The target is a CdiI immunity protein domain-containing protein from Agrobacterium. The site in question is a largely helical surface with an adjoining loop, where many acidic side chains surround a few nonpolar ones. The binder is a nanobody, and both chains are numbered sequentially, without an antibody numbering scheme.

Target sequence: MSNTTIIERIKTTWYDFSVGELALTAFIDNYHRDVDAPEGLPYPLIVEAREIAHELQALVWAIKEDCVVDTLPAFRSLTAWIAKVQALRN

Starting nanobody: EVQLVESGGGLVQAGGSLRLFCAASGFTVSTYKIAWLRQAPGKRREWVALIISTGRTTYADSVKDRFTISRDNAKNTVSLQMNSLKPEDTAIYFCARLIKGSPVLWGQGTQVTVSS

Modelled complex:
């Protein structure tokens, strides 16, 4: 699967999450699945994506434990990652 | 027996520093996600810092650049170095092991009190 296709799927699920059409846990599952076998991405970006997925999952567990979480650091990491992947397009 | 034990809490003046320790027994800390959380009186527990198995760390913005989570694999401990402490950092601090599909393993907590 090309990195263009992976990028478009991630952007779509990100949009769906941001407008309330997709739950955070579903977004994380989709994100992790999308980056698990990415032939179109350099290995360092695959590693970073998996690390971001683990960060997000830890926040989900904290939310399930009725903890207050700060999601901004993980979302900033994700936004930066998407920008790196988009720079590879064309 | 699987457990986490926090230590290193105490009373410190604002602007001071303190180092907390989280000692694990019955499992190896380097293979799990380990988090620090805190609970101030009358408030819900809040997430503070995370270290994952690769060593990558993440912090809540409220503590970023003041707190540092680190791991000592030889001692099987995770620590939280807290600098530039503020009265709003006063809380019971907990470490936790996070595993997909399992209940969170909590320590008993250690009290940190920051006086003005």
């Amino acid at each position: 699967m090309s990195n263009t296709t992976i990028i478009e799927r991630i952007k779509t699920t990100w949009y769906d999450f941001s407008v309330g059409e997709l739950a955070l846990t579903a977004f994380i599952d989709n994100y992790h699945r999308d980056v698990d076998a990415p032939e179109g991405l350099p290995y360092p970006l695959i590693v970073e994506a998996r690390e971001i997925a683990h960060e997000l999952q830890a926040l989900v567990w904290a939310i399930k434990e009725d903890c207050v979480v700060d999601t901004l650091p993980a979302f900033r990491s994700l936004t930066a990652w998407i920008a790196k992947v988009q720079a590879l397009r064309n | 027996e699987v457990q986490l034990v926090e230590s290193g809490g105490g009373l410190v003046q604002a602007g001071g520093s303190l180092r907390l320790f989280c000692a694990a027994s019955g499992f190896t800390v380097s293979t799990y996600k380990i988090a620090w959380l805190r609970q101030a009186p009358g408030k819900r527990r809040e997430w503070v810092a995370l270290i994952i198995s690769t060593g990558r760390t993440t912090y809540a913005d409220s503590v970023k650049d003041r707190f540092t989570i680190s791991r000592d694999n030889a001692k099987n401990t995770v620590s939280l170095q807290m600098n530039s402490l503020k009265p709003e950092d006063t809380a019971i601090y907990f470490c936790a092991r996070l595993i997909k599909g399992s209940p969170v393993l909590w320590g008993q907590g250690t009290q940190v009190t920051v006086s003005s």

Every binding verdict here rests on predicted structures, so structures and outcomes alike are computed, not measured.

In the starting model, the nanobody's CDR2 faces the target's Glu51, His54, Glu55 and Ala58, and Lys33 of CDR1 hydrogen-bonds to that same histidine. CDR3 lies against target Ala58, Trp61 and Glu65. The framework holds the target's loop: binder Arg45 and Trp47 make backbone hydrogen bonds with target Val68, and binder Arg44 forms a salt bridge with target Asp66. All mutations are in the nanobody, and each mutant is built on and compared with the best design so far, called the baseline.

The predicted interface for Val104→Ile is likely equal to that of the baseline. This CDR3 valine rests against target Glu65, and isoleucine, one carbon larger, also reaches target Trp61. An extra contact need not bring a benefit, and here it makes no clear difference, so Val104 stays.

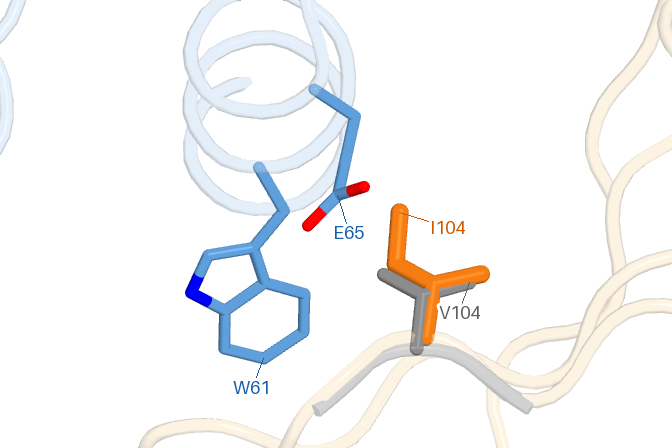
Val104→Ile beside target Trp61 and Glu65, with the old side chain in gray, the new one in orange and target residues in blue. In every panel, a dashed line is a polar contact in that particular model; the text counts only contacts that most of the models share.

For Ile52→Thr/Arg56→Met, the predicted result is a large loss of binding relative to the baseline. In CDR2, Ile52 lies against target Glu51 and His54, while Arg56 forms salt bridges with target Glu51 and Glu55 and a hydrogen bond to Ser77. The mutant cannot be placed on the target with confidence, so its contacts are unknown. It gives up both nonpolar bulk and a positive charge facing acidic residues, and either could matter. Neither mutation is kept.

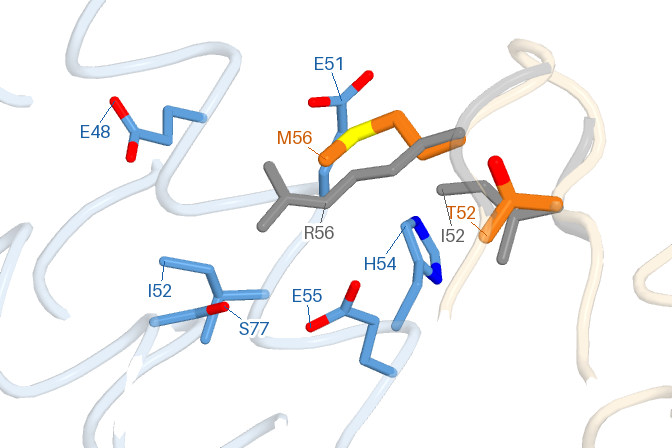
Ile52→Thr/Arg56→Met laid onto the earlier design's pose, near target Glu51, His54, Glu55 and Ser77.

With Ile52→Leu/Ile99→Ala, predicted binding is higher. Leu52 meets the same target residues as before, Glu51 and His54, but branches farther from the backbone. In CDR3, Ile99 has no consistent target contact, and Ala99 only grazes target Trp61. Elsewhere, binder Thr58 loses its hydrogen bond to target Glu55. These contacts do not explain the gain, and the two mutations cannot be credited separately. Both enter the baseline.

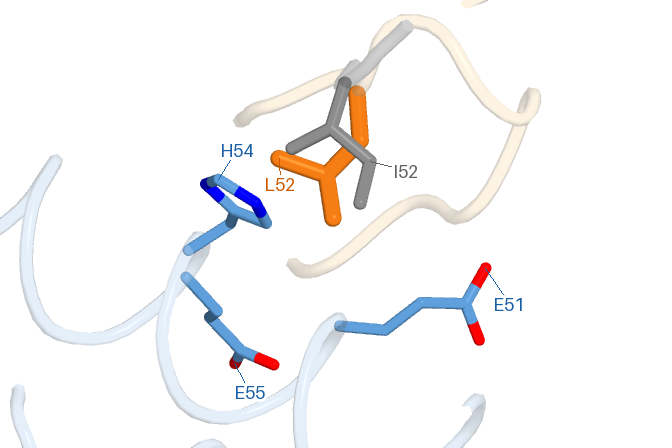
Ile52→Leu with target Glu51, His54 and Glu55.

The change Leu98→Val is computed to be neutral for binding. This CDR3 residue sits against target Ala58 and Trp61, and the shorter valine still touches both, while the hydrogen bond from binder Thr58 to target Glu55 returns. The patch seems to accept either aliphatic side chain. The baseline keeps Leu98.

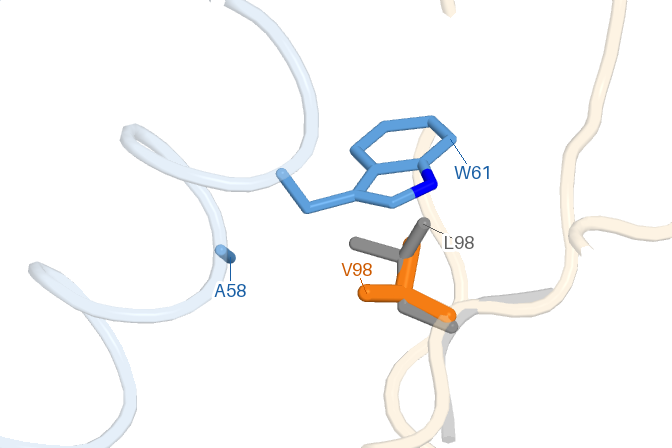
Leu98→Val next to target Ala58 and Trp61.

Relative to the baseline, Thr58→Ile is predicted to weaken the association greatly. Thr58, in CDR2, rests against target Glu55, whereas the mutant has no reliable bound arrangement. Isoleucine replaces a hydroxyl with a larger, nonpolar group, which is plausibly a poor neighbor for a carboxylate. Note that Thr58 makes no hydrogen bond to that glutamate in this baseline, so a broken bond cannot simply be blamed. Threonine stays.

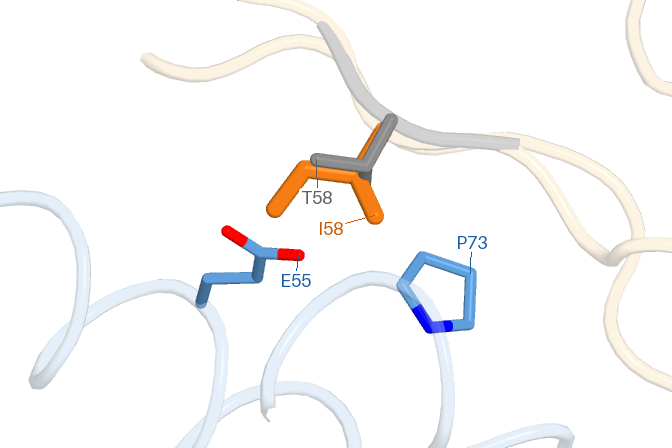
Thr58→Ile laid onto the earlier design's pose, with target Glu55 and Pro73.

The modelled interface for Leu52→Phe is likely far worse than that of the baseline. Leu52 fits against target Glu51 and His54, but with phenylalanine the prediction settles on no trustworthy complex. A rigid aromatic ring may be too bulky for the space beside this helix. Because the mutation comes alone, it shows that position 52 is itself sensitive. Leucine is retained.

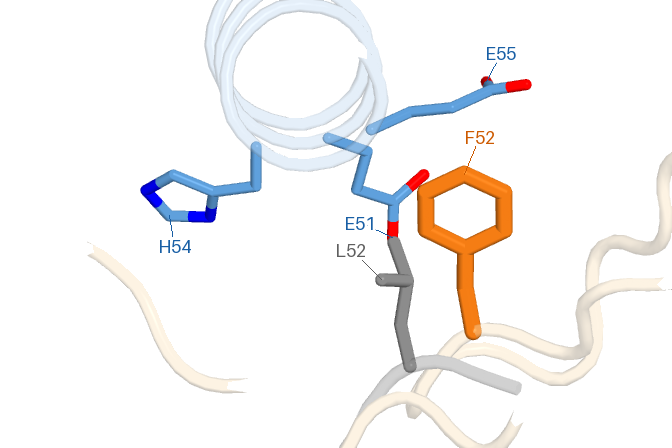
Leu52→Phe beside target Glu51, His54 and Glu55.

For Leu52→Trp/Tyr59→Trp, the computed result is a large loss of binding. In the baseline, Leu52 contacts target Glu51 and His54, while Tyr59, also in CDR2, only brushes target Pro73. The mutant's position on the target is too uncertain to read. The phenylalanine result suggests that a still larger ring at 52 could be enough to cause this, although Trp59 may contribute. Both mutations are dropped.

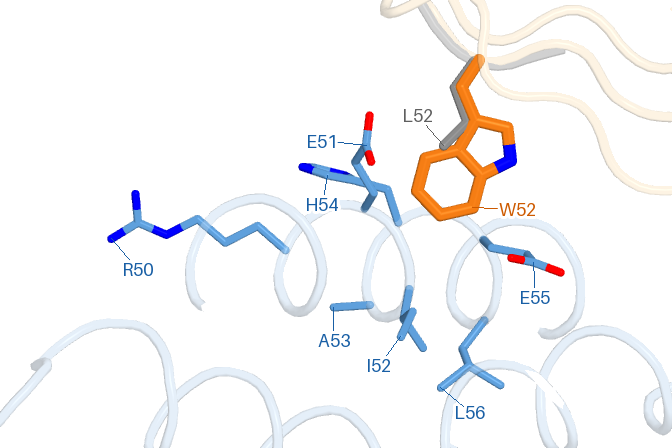
Leu52→Trp laid onto the earlier design's pose, along the target stretch from Arg50 to Leu56.

With Lys33→Met/Thr58→Ser, binding is expected to be higher. Lys33 hydrogen-bonds to target His54 and lies against both it and Trp61. Met33 gives up the hydrogen bond but keeps both neighbors and adds target Ala58, and a flexible, uncharged chain plausibly suits this patch of two rings and a methyl group. Ser58 touches target Glu55 as threonine does and also hydrogen-bonds to it. Either mutation or both could supply the gain, and both are carried forward.

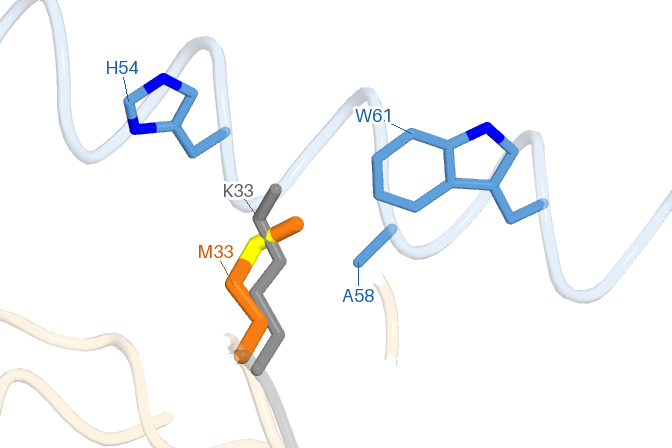
Lys33→Met among target His54, Ala58 and Trp61.

On Arg56→His, the predicted verdict is neutral for binding. Arg56 forms salt bridges with target Glu51 and Glu55 and a hydrogen bond to Ser77. Histidine merely rests against Glu51, and binder Thr54 loses its packing against that residue. The contacts do not explain why this costs so little, though exposed salt bridges often contribute less than they appear to, because water competes for the charges. Arg56 remains.

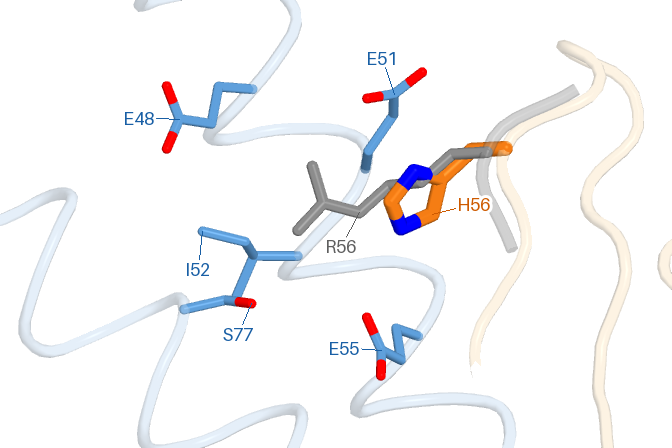
Arg56→His with target Glu48, Glu51, Ile52, Glu55 and Ser77.

Made on the present baseline, Val104→Ile is predicted to strengthen the association. As before, valine touches target Glu65 and isoleucine adds Trp61. The gain comes even though binder Glu46 loses contact with target Val68, binder Leu52 loses target His54, and binder Arg56 loses its salt bridge to target Glu55.

The same mutation is neutral in the starting design, so its value appears to depend on the mutations acquired since. One possibility is that Met33 and Ile104 together give target Trp61 a better nonpolar surround. Ile104 joins the baseline.

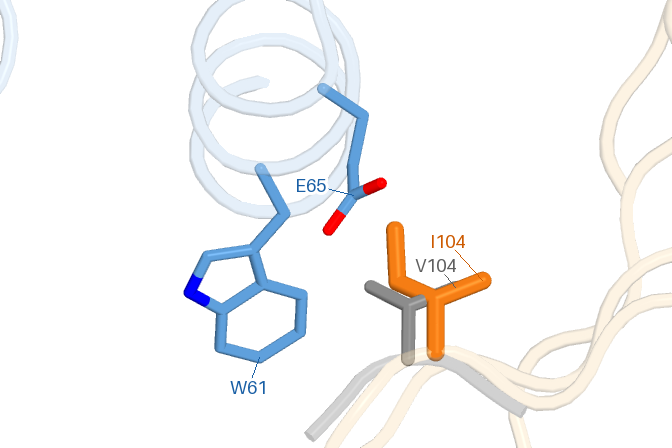
Val104→Ile with target Trp61 and Glu65.

The computed interface for Ser53→Pro is likely on a par with the baseline. Neither residue makes a lasting contact with the target. Proline restricts the backbone, but CDR2 seems to tolerate that here, even next door to position 52. With nothing gained, Ser53 stays.

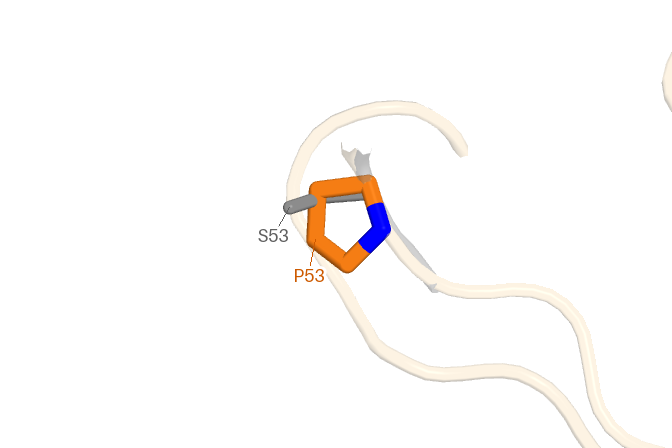
Ser53→Pro, with no target residue close enough to be drawn.

For Ile104→Asp, the prediction is a large loss of binding. Ile104 lies against target Trp61 and Glu65, whereas aspartate holds no steady contact. Other packing goes too: binder Met33 with target Trp61, binder Leu37 with target Cys67, and binder Trp47 with target Val69. Binder Glu46 regains its contact with target Val68 and binder Arg56 its salt bridge to target Glu55, without rescuing the mutant. A short carboxylate probably covers the tryptophan poorly and is repelled by the glutamate beside it. Isoleucine is kept.

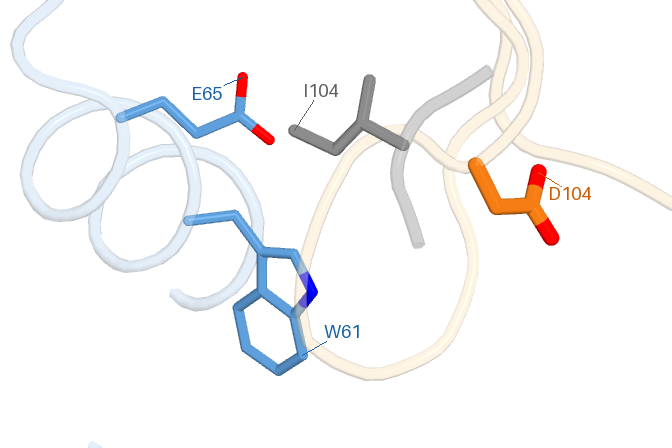
Ile104→Asp near target Trp61 and Glu65.

With Ser53→Pro/Lys100→Glu, predicted binding is steady. Position 53 again has no regular target contact. In CDR3, Lys100 leans on target Trp61, and glutamate does the same. Since the charge is reversed with little apparent effect, this contact may rely on the methylene groups that both side chains share. The baseline is unchanged.

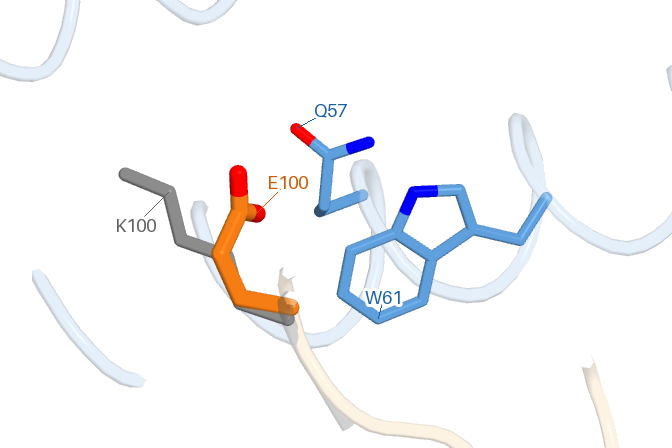
Lys100→Glu beside target Gln57 and Trp61.

The pair Leu52→Lys/Lys100→Val is modelled as strongly destabilizing for binding. In the baseline, Leu52 touches target Glu51 and Lys100 touches target Trp61, but the mutant yields no dependable complex. A lysine near a glutamate looks attractive on paper, yet a charge in a snug space must shed water and may not find a good pairing geometry. Position 52 is the likelier cause given its history, although Val100 is not tested alone. Neither is adopted.

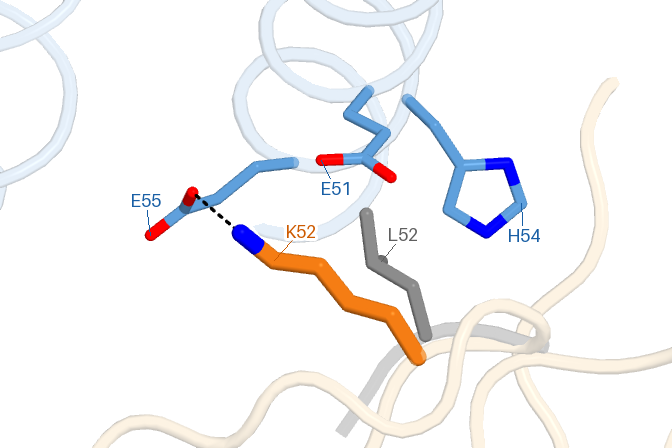
Leu52→Lys with target Glu51, His54 and Glu55.

Relative to the baseline, Ala99→Glu/Ile104→Arg is expected to weaken the association greatly. Glu99 loses alanine's faint touch on target Trp61. Arg104 forms a salt bridge with target Glu65 but gives up isoleucine's contact with Trp61. Binder Met33, Leu98 and Trp106 also lose their packing against target Trp61, Ala58 and Glu65, respectively. Some contacts return elsewhere, including the salt bridge from binder Arg56 to target Glu55, but the added charge pairs apparently cannot replace the nonpolar packing. Either mutation may share the blame, and both are discarded.

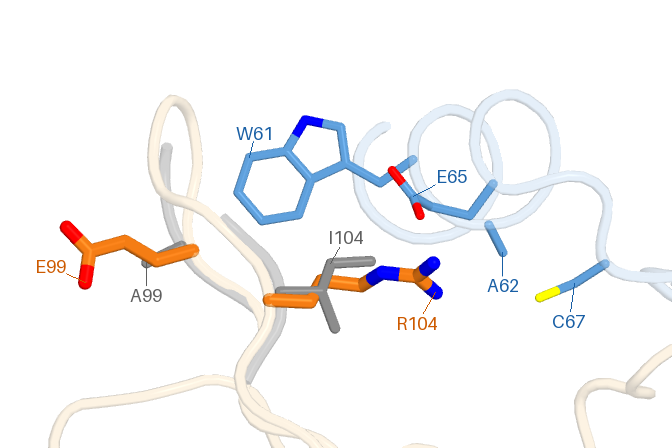
Ala99→Glu/Ile104→Arg with target Trp61, Ala62, Glu65 and Cys67.

The predicted interface for Met33→Asp/Arg56→Tyr is likely worse than that of the baseline. Met33 spans target His54, Ala58 and Trp61, whereas aspartate hardly reaches His54. Tyr56 still touches target Glu51, but trades arginine's salt bridge there and its hydrogen bond to Ser77 for packing and a hydrogen bond with target Glu55. Binder Leu52 regains target His54, while binder Thr54 loses packing against target Glu51. Since position 56 tolerates histidine, the lost methionine contacts are the more plausible cause, though this pair cannot prove it. The baseline stands.

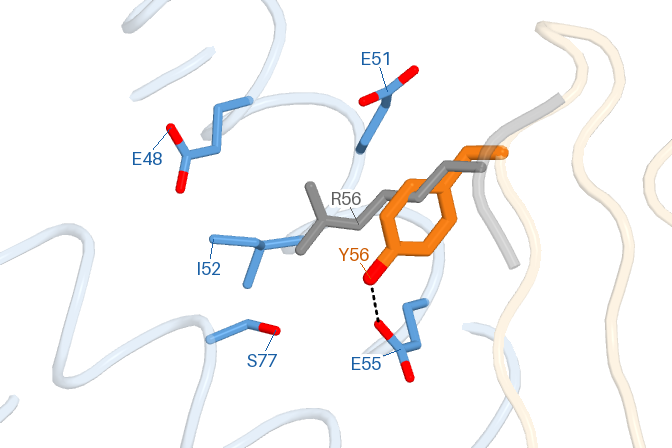
Arg56→Tyr among target Glu48, Glu51, Ile52, Glu55 and Ser77.

For Ser58→Lys/Ile104→Tyr, the computed result is a large loss of binding. Lys58 replaces serine's hydrogen bond to target Glu55 with packing and a salt bridge, and hydrogen-bonds to target Ser77. Tyr104 keeps target Trp61 and Glu65, adds Ala62, and hydrogen-bonds to the target backbone at Ala58 and Ala62. These contacts look favorable and do not explain the outcome. Elsewhere, however, binder Met33 loses target Trp61, and binder Trp47 loses target Ala58 and Ala62 while gaining Asp70. The larger side chains may be making their contacts at their neighbors' expense. Neither is kept.

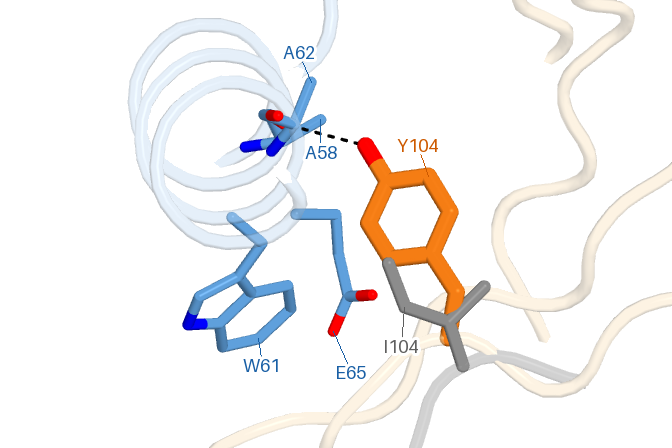
Ile104→Tyr beside target Ala58, Trp61, Ala62 and Glu65.

With Leu52→Tyr/Ser58→Arg, predicted binding is far lower. Leu52 rests on target Glu51 and Ser58 hydrogen-bonds to target Glu55 in the baseline, but no convincing placement emerges for the mutant. Both mutations add bulk along the same target helix, so crowding is a reasonable inference, consistent with the other large residues tried at these positions. Their separate effects are unknown, and neither is carried forward.

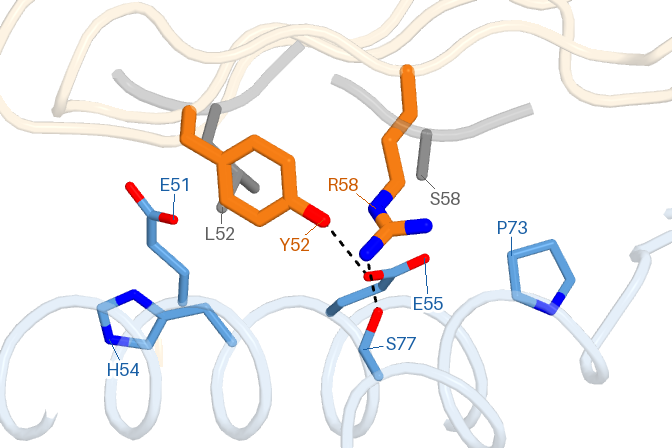
Leu52→Tyr/Ser58→Arg with target Glu51, His54, Glu55, Pro73 and Ser77.

The best design overall carries Lys33→Met/Ile52→Leu/Thr58→Ser/Ile99→Ala/Val104→Ile. It is predicted to bind far better than the starting nanobody, and its modelled interface is moderately confident.

Final nanobody: EVQLVESGGGLVQAGGSLRLFCAASGFTVSTYMIAWLRQAPGKRREWVALILSTGRTSYADSVKDRFTISRDNAKNTVSLQMNSLKPEDTAIYFCARLAKGSPILWGQGTQVTVSS

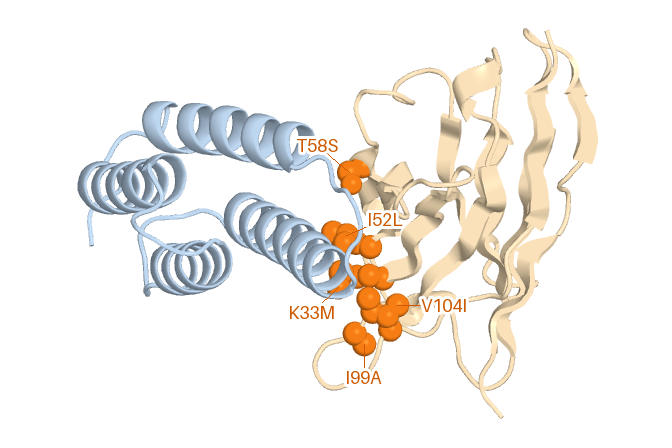
The whole final complex, with the target in pale blue, the binder in pale orange and the side chains that differ from the start as orange spheres.

Although this site is rich in acidic residues, the predictions favor medium-sized nonpolar side chains around target Ala58 and Trp61. On the binder, that means methionine at 33, leucine or valine at 98 and isoleucine at 104. Facing target Glu51 and Glu55, they favor leucine at binder position 52 and a small hydroxyl-bearing residue at 58. Only Ile104 shows a gain as a single mutation, and only once the other four are present, while Met33, Leu52, Ser58 and Ala99 arrive in pairs. Binder positions 53, 56 and 100 are more forgiving, accepting proline, histidine and glutamate, respectively.

The models also place framework Leu37, Arg44, Arg45, Trp47 and Trp106 against the target stretch from Glu65 to Val69, and pair binder Asp61 with target Arg76. In CDR2, Leu50 covers target Glu55 and Ala58, and Thr54 hydrogen-bonds to target Glu51. None of these binder residues is varied, so their importance is inferred from contacts alone.

The predictions most clearly disfavor an aromatic ring at binder position 52, isoleucine at 58 and aspartate at 104. Paired mutations also argue against aspartate at 33, threonine or lysine at 52, long basic residues at 58, and arginine or tyrosine at 104. Overall, they favor a compact CDR2 face and intact nonpolar packing around target Trp61 over extra salt bridges to the surrounding glutamates.